Side-chain substitutions in an antibody Fv against a Clostridium DUF3888 protein

The target is a DUF3888 domain-containing protein from Clostridium, possibly a single domain of it: MMLLRPTIQQGVDDYYKRYFTETPGVGSGPVEILDIRKDSNGGYDITVNVLPYYGPHNSVGKDQMLLYVTENSTEIKSFQHLESYEIYGSYQDYIIQWPPS

The starting Fv, with its heavy and light chains each numbered sequentially, is: VH: QVQLVQSGGEVKKPGASVKVSCKASGYISDRTYLSWVRQAPGQGLEWMGWIILKRGVANYEQKFQGRVTMTTDTSTGTAYMELRSLTSDDTAVYYCARRAYDEYSDDLISVLDVWGQGTTVTVSS VL: DIQLTQSPDSLAVSLGERATINCKSSQSLYNSNEQINELAWYQQKPGQPPKLLIYWASTRQSGVPDRFSGSGSGTDFTLTISSLQAEDVAVYYCQQLLGLPRTFGGGTKVDIK

Predicted structure:
């Protein structure tokens, strides 16, 4: 799990940079593994859900990623934004526009 | 210390536009937000929106959407607010104000801790 | 929009006496994620821009005299000037920072009796 977090954070950053002035973090936050499958080439397809956040626990959304993992690499094959959550207070100043639902 | 110096007062006719400038001096970062707040004579304060000085990204209050444009000139550290299709209801003092930011804690605080001197805009026929 | 109602609209207080200004919000300003009340107080002297006094309901801005204090939570907030001075003659505004748009109270004018 720790080895996947930089790639997961990259996916979150790439998606949210057009919507928020500062992209939310994945950090030590929840990552849910939904599926792991070995492909015919010896790599692994890993499906995860993540809850990117600001501050201690101000989650902004729920996002799903398909990761392809080999001995030498980790890449994001797909990204899907599932839900947007309401943001309160000073973190509202990060919002340029909301992602489409 | 950050200081905000605004352009001088203006008299406009209904239907015209006004463009107010706000020059920031002192420390400016990628997180420097300038908000615009107006105050009609004898009235309270009305928030209009903000712009990020170095990025030119703005967010407008819905009441002003379509009539206001906020821009920046990063080379001079100046923000601009243009209000179009003026009516007498737009007669007010227009302030720019900096959103507070604590560099050491990296805390985001939405209060307005530094204010420009204000720009009086009078709309009369 | 979150509406703020200040009371009284104006008050006159003798020098050295306590001035109390109330601000009531149409909904709670408590941000449970940050464990703070998103309420600020500003002072505006005649002919001057507003000046920040208090944020997070009770935190005094640097350089603001100790006679200014903020209290309250949820929907009900108070600005107190413990011993009114001549330079405190001003209009005082509350501002909520929980929701967009950022809204201000209607103001409370403080005069010397």
């Amino acid at each position: 799990m720790m080895l996947l977090r930089p790639t997961i954070q990259q996916g979150v950053d790439d998606y949210y940079k057009r919507y928020f002035t500062e992209t939310p973090g994945v950090g030590s936050g929840p990552v849910e593994i939904l599926d792991i499958r070995k492909d015919s080439n010896g790599g692994y397809d890993i499906t995860v859900n993540v809850l990117p956040y600001y501050g201690p626990h101000n989650s902004v959304g729920k996002d799903q990623m398909l990761l392809y993992v080999t001995e030498n690499s980790t890449e994001i094959k797909s990204f899907q934004h599932l839900e947007s959550y309401e943001i309160y207070g000073s973190y509202q100043d990060y919002i340029i526009q909301w992602p489409p639902s | 210390q950050v200081q905000l110096v605004q352009s001088g007062g203006e008299v406009k006719k209904p239907g015209a536009s006004v463009k107010v400038s706000c020059k920031a001096s002192g420390y400016i970062s990628d997180r420097t937000y300038l908000s615009w707040v107006r105050q009609a004579p004898g009235q309270g304060l009305e928030w209009m929106g903000w712009i990020i000085l170095k990025r030119g990204v703005a967010n407008y209050e819905q009441k002003f959407q379509g009539r206001v444009t906020m821009t920046t000139d990063t080379s001079t550290g100046t923000a601009y607010m243009e209000l179009r299709s003026l009516t007498s209801d737009d007669t007010a003092v227009y302030y720019c104000a900096r959103r507070a930011y604590d560099e050491y804690s990296d805390d985001l605080i939405s209060v307005l801790d530094v204010w420009g001197q204000g720009t009086t805009v009078t709309v009369s026929s | 929009d979150i509406q703020l109602t200040q009371s009284p609209d104006s008050l006159a207080v003798s020098l050295g006496e306590r001035a109390t200004i109330n601000c009531k919000s149409s909904q709670s300003l408590y941000n449970s994620n940050e464990q703070i009340n998103e309420l600020a107080w500003y002072q505006q002297k005649p002919g001057q821009p507003p000046k920040l006094l208090i944020y997070w309901a009770s935190t005094r801005q640097s350089g603001v005299p100790d006679r200014f204090s903020g209290s309250g939570s949820g929907t009900d907030f108070t600005l107190t000037i413990s011993s009114l001075q001549a330079e405190d003659v001003a209009v005082y505004y509350c501002q909520q920072l929980l929701g967009l748009p950022r809204t201000f109270g209607g103001g409370t004018k403080v005069d010397i009796k």

All structures and outcomes here come from computation, with no assay behind them.

The first mutant substitutes G to Q at position 99 of the light chain, in CDR-L3. On this prediction, binding is weaker than for the starting design, which remains the incumbent. Glycine and glutamine both only graze target Q92, and light L100 gains a backbone hydrogen bond to it. These contacts do not explain the loss.

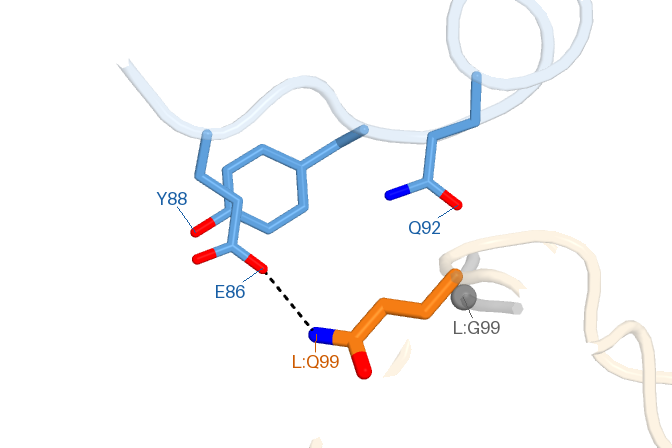
G to Q at light position 99 near target E86, Y88 and Q92, with the old side chain gray, the new one orange and the target blue. Here and below, any dashes link polar atoms that lie close in one sampled model; some don't hold up in repeat predictions, and the text doesn't count them.

The next mutant combines L to F at position 98, G to Q at position 99 and L to R at position 100 of the light chain. With these in place, the target is predicted to be engaged better, and all three pass into a new incumbent. F98, like leucine, lies against target Y88 and makes a backbone hydrogen bond with target G89. Q99 brushes target E86, Y88 and Q92, while R100 touches Q92 more lightly than leucine does. Light E38 meets target G89, and light R102 loses hydrogen bonds to G89 and Q92. Pairing aromatic rings may help, but no substitution can be credited separately.

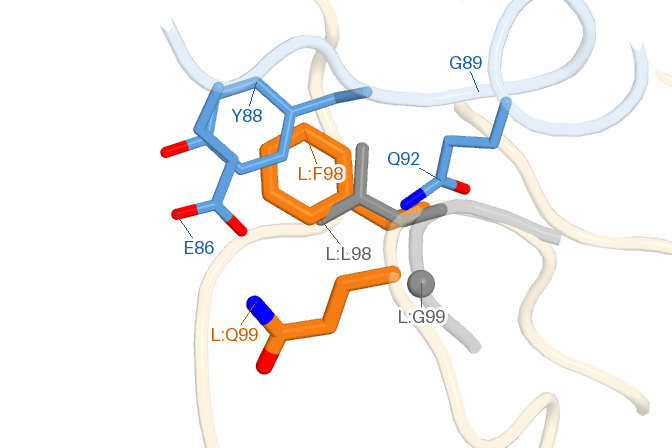
L to F at light position 98 and G to Q at light position 99, with target E86, Y88, G89 and Q92.

The computed outcome of Y to F at heavy position 33, together with F to L at light position 98, is a large loss of binding. Without its hydroxyl, heavy residue 33 still rests on target D93 but cannot hydrogen-bond to target T21 or the D93 backbone. Light L98 keeps the contacts of phenylalanine, although light E38 leaves target G89. The missing hydroxyl and the missing ring could each contribute, and neither substitution is kept.

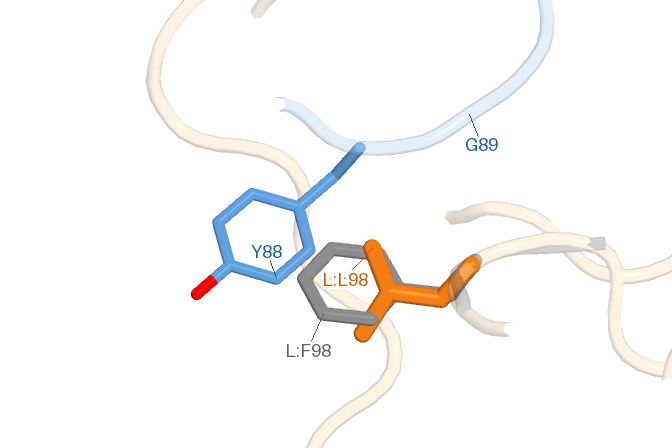
F to L at light position 98, with target Y88 and G89.

Swapped into the incumbent, I to V at heavy position 109 does not appreciably alter predicted binding. Both side chains sit in CDR-H3 at the fringe of target S90, so the deleted carbon probably has little to do at the interface. The incumbent keeps isoleucine.

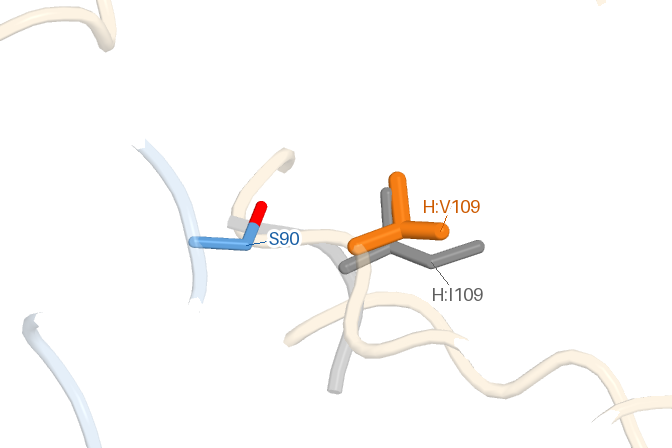
I to V at heavy position 109, with target S90.

With R to G at light position 100, predicted affinity decreases. Arginine only skims target Q92. In the mutant, the backbones of light G100 and F98 hydrogen-bond to Q92, while light E34 loses its bond to target N58. Glycine may leave the loop too flexible, or the positive charge may matter near target D93. Arginine stays.

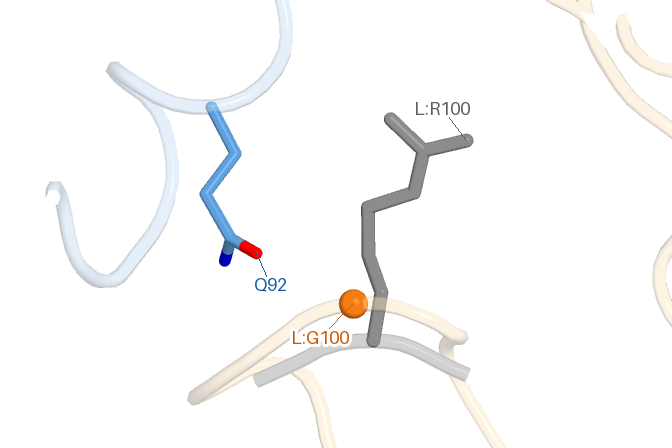
R to G at light position 100, with target Q92.

The modelled binding outcome for R to Q at light position 102, compared with the incumbent, is a loss. Arginine forms a salt bridge with target D93, whereas neutral glutamine just reaches target G89 and Q92. New backbone bonds from light F98 and R100 to Q92 apparently cannot replace the charge pair, and arginine is retained.

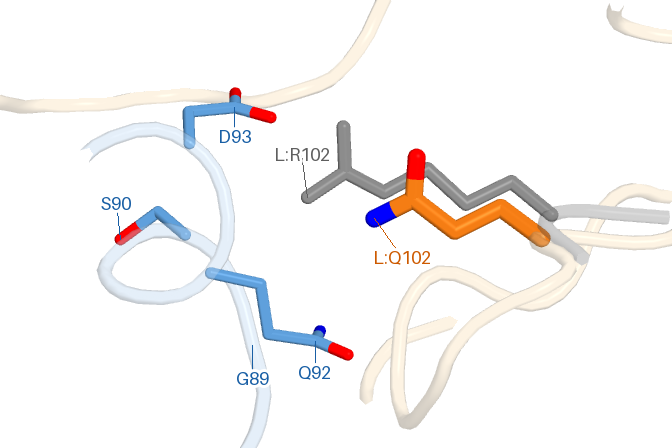
R to Q at light position 102, with target G89, S90, Q92 and D93.

On the prediction for N to K at heavy position 59, binding is about the same. This CDR-H2 asparagine hydrogen-bonds to the backbone of target I95 and I96, and lysine to I96 alone. Bonds gained from light N31 to target Y88, and from light R102 to target G89 and Q92, may compensate. The incumbent is unchanged.

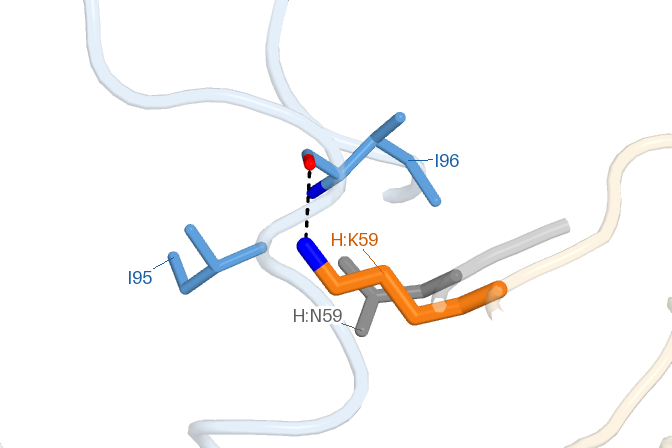
N to K at heavy position 59, with target I95 and I96.

With L to I at heavy position 108, the target is predicted to be engaged better, and this mutant becomes the incumbent. Leucine has a backbone hydrogen bond to target S90 and leans on target Y94. Isoleucine keeps both and adds packing against S90 and Y91. The residues are isomers, so the gain probably reflects shape, with branching nearer the backbone suiting this short target helix.

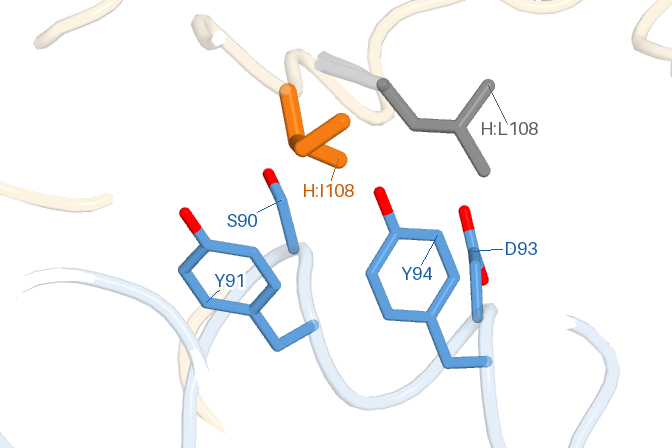
L to I at heavy position 108, with target S90, Y91, D93 and Y94.

The computed outcome of S to E at heavy position 110 is a large loss of binding. Serine fits against target S90 and hydrogen-bonds to both S90 and D93. The glutamate mutant cannot be placed reliably on the target, so its contacts are unknown. A longer, negative side chain would plausibly crowd the site and repel D93. Serine stays.

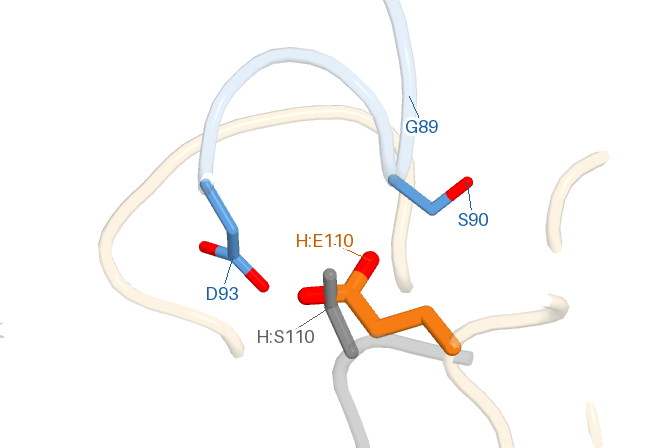
S to E at heavy position 110, with target G89, S90 and D93.

Introduced into the incumbent, W to N at heavy position 50 impairs predicted binding and is dropped. The CDR-H2 tryptophan covers target T21 and D93. Asparagine offers a hydrogen bond to D93 instead, and heavy N59 loses its bond to the target I96 backbone. A small polar group seems a poor exchange for a broad ring here.

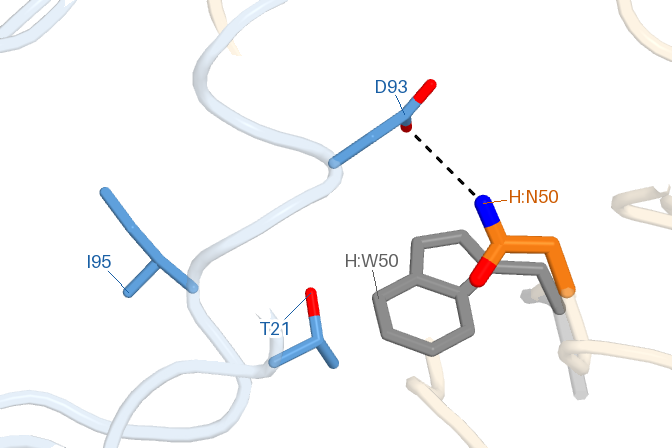
W to N at heavy position 50, with target T21, D93 and I95.

With F to L at position 98 and R to L at position 100 of the light chain, predicted affinity falls sharply, so the incumbent stands. L98 preserves the contacts with target Y88 and G89, and L100 adds a backbone bond to target Q92. Light R102 also gains hydrogen bonds, while heavy N59 loses its bond to target I96 and light E34 leaves target P56. The contacts hardly explain so large a drop, but it suggests that F98, R100 or both matter.

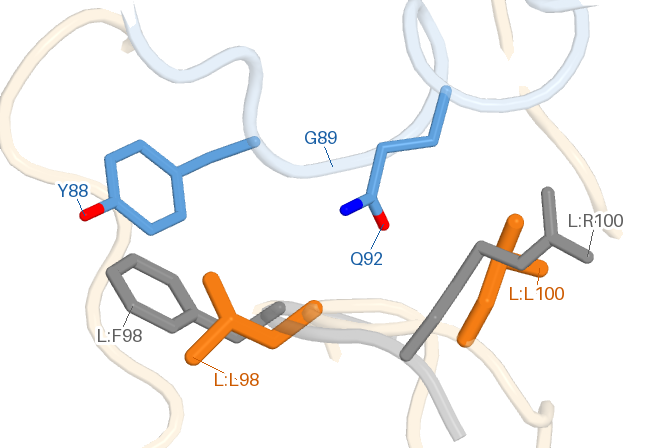
F to L at light position 98 and R to L at light position 100, with target Y88, G89 and Q92.

For I to N at heavy position 109, S to H at heavy position 110 and R to Y at light position 102, the modelled binding outcome is a large loss. No trustworthy arrangement of the complex emerges, and none of these is kept. I109 is marginal to target S90, but S110 and R102 both engage target D93, so replacing them together is a likely cause.

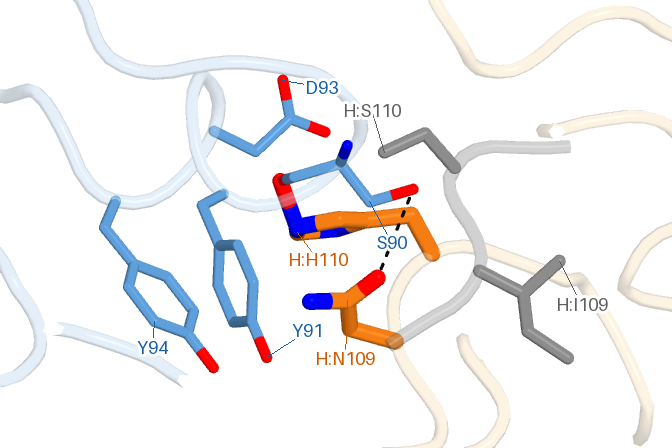
S to H at heavy position 110 and I to N at heavy position 109, with target S90, Y91, D93 and Y94.

Another mutant carries I to L at heavy position 108, S to A at heavy position 110 and R to L at light position 100. On this prediction, binding is weaker, and the incumbent holds. L108 still contacts target S90, Y91 and Y94, but its backbone bond moves from S90 to Y91. A110 lacks the hydroxyl that bonds to target S90 and D93. Light L100 adds a backbone bond to target Q92, while heavy N59 loses its bonds to target I95 and I96. The lost hydroxyl is one suspect among several.

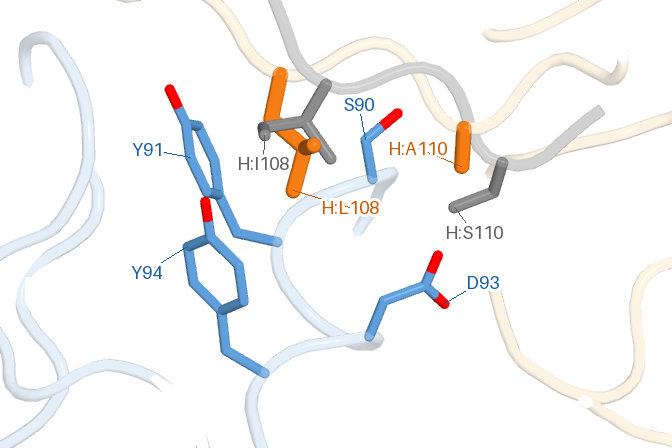
I to L at heavy position 108 and S to A at heavy position 110, with target S90, Y91, D93 and Y94.

With N to L at position 33 and F to I at position 98 of the light chain, the target is predicted to be engaged far worse, and both are discarded. In CDR-L1, leucine still touches target N58 but cannot form the hydrogen bond that asparagine does, and light E34 loses its bond to N58 too. I98 retains target Y88 and G89, though light E38 leaves G89. Either the polar loss or the missing ring could be responsible.

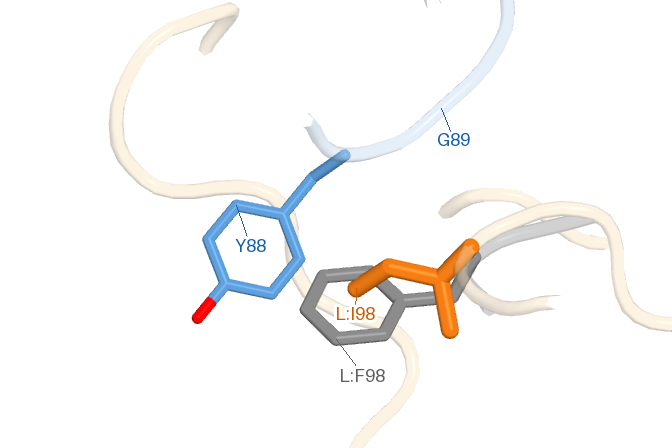
F to I at light position 98, with target Y88 and G89.

The computed outcome of W to F at position 50 and R to I at position 99 of the heavy chain is a gain in binding, and both enter the incumbent. F50 keeps a ring against target D93 but releases target T21. I99, in CDR-H3, gives up the arginine's salt bridge to D93 and makes no consistent contact. Heavy Y33 exchanges its D93 contacts for a hydrogen bond to target E22, heavy R31 gains contacts with target E22 and Y94, and heavy N59 loses its bond to target I96. Light R100 now forms a salt bridge with D93. Smaller side chains may let the interface resettle, though their individual effects are unresolved.

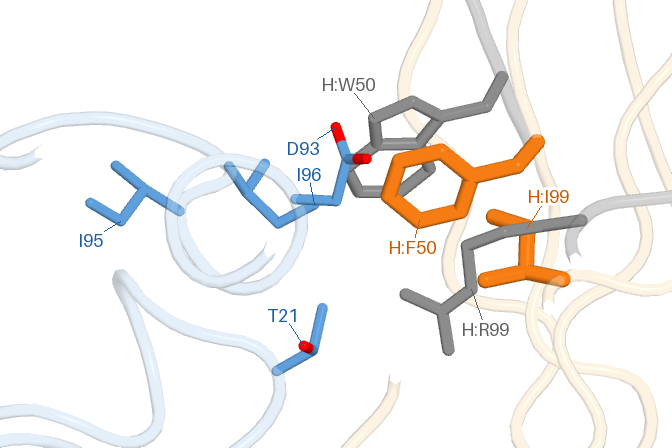
W to F at heavy position 50 and R to I at heavy position 99, with target T21, D93, I95 and I96.

Placed in the incumbent, I to F at heavy position 99 with R to M at light position 100 severely impairs predicted binding, and neither is kept. F99 reaches target D93, which isoleucine does not. Methionine, however, only brushes target Q92 and D93, giving up the salt bridge to D93 and hydrogen bonds to target Q92 and I95. Removing a charged partner while pressing a ring against the aspartate may be costly.

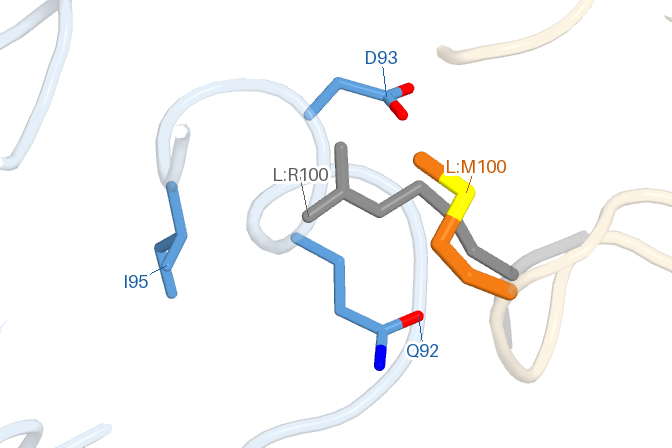
R to M at light position 100, with target Q92, D93 and I95.

With D to L at position 30 and I to M at position 52 of the heavy chain, predicted affinity decreases, and the incumbent stays. L30 loses the aspartate's faint contact with target E22, while M52 sits against target T21 as isoleucine does. Despite some new contacts, heavy R55 loses its salt bridge to E22, heavy D107 leaves target Y94, and light R100 loses a bond to the target Q92 backbone. The harm may therefore be indirect.

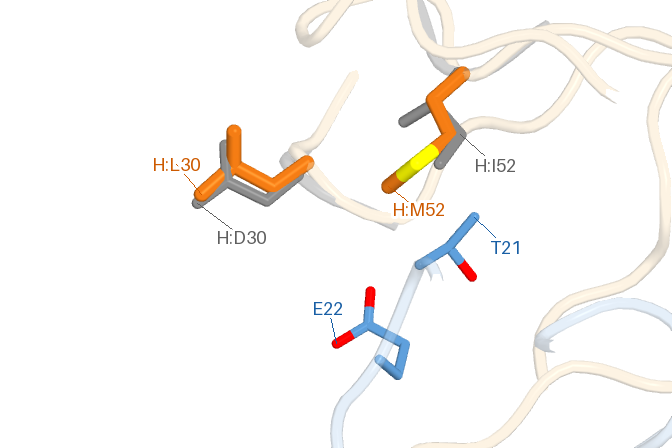
I to M at heavy position 52 and D to L at heavy position 30, with target T21 and E22.

The best design overall carries heavy F50, I99 and I108 with light F98, Q99 and R100. It is predicted to bind far better than the start, with moderate confidence in the modelled interface. Its sequence is: VH: QVQLVQSGGEVKKPGASVKVSCKASGYISDRTYLSWVRQAPGQGLEWMGFIILKRGVANYEQKFQGRVTMTTDTSTGTAYMELRSLTSDDTAVYYCARIAYDEYSDDIISVLDVWGQGTTVTVSS VL: DIQLTQSPDSLAVSLGERATINCKSSQSLYNSNEQINELAWYQQKPGQPPKLLIYWASTRQSGVPDRFSGSGSGTDFTLTISSLQAEDVAVYYCQQLFQRPRTFGGGTKVDIK

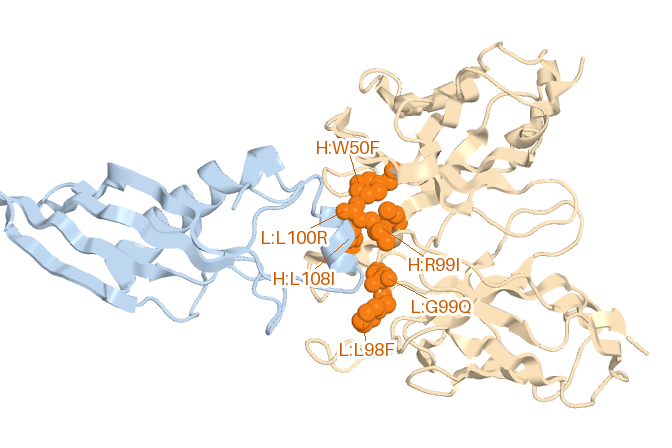
The final complex, with the target pale blue, the binder pale orange and side chains that differ from the start as orange spheres.

The predictions favor a binder centered on the target helix from S90 to Y94. Target D93 is best served by arginines at light positions 100 and 102, a small hydroxyl at heavy 110 and an aromatic ring at heavy 50. Isoleucine at heavy 108 suits the helix surface, alongside heavy D107, which bonds to target Y91 and Y94. On the flanks, heavy R31, Y33 and R55 supply charge and hydrogen bonds to target T21 and E22, light F98 meets target Y88, and polar CDR-L1 residues face target N58, although the evidence for these comes from contacts and combined substitutions.

The predictions disfavor acid or bulk at heavy 110, a small polar residue at heavy 50, and removal of either CDR-L3 arginine. Valine at heavy 109 and lysine at heavy 59 appear tolerated. More charge around target D93 is not automatically favored, since the best design does without heavy R99.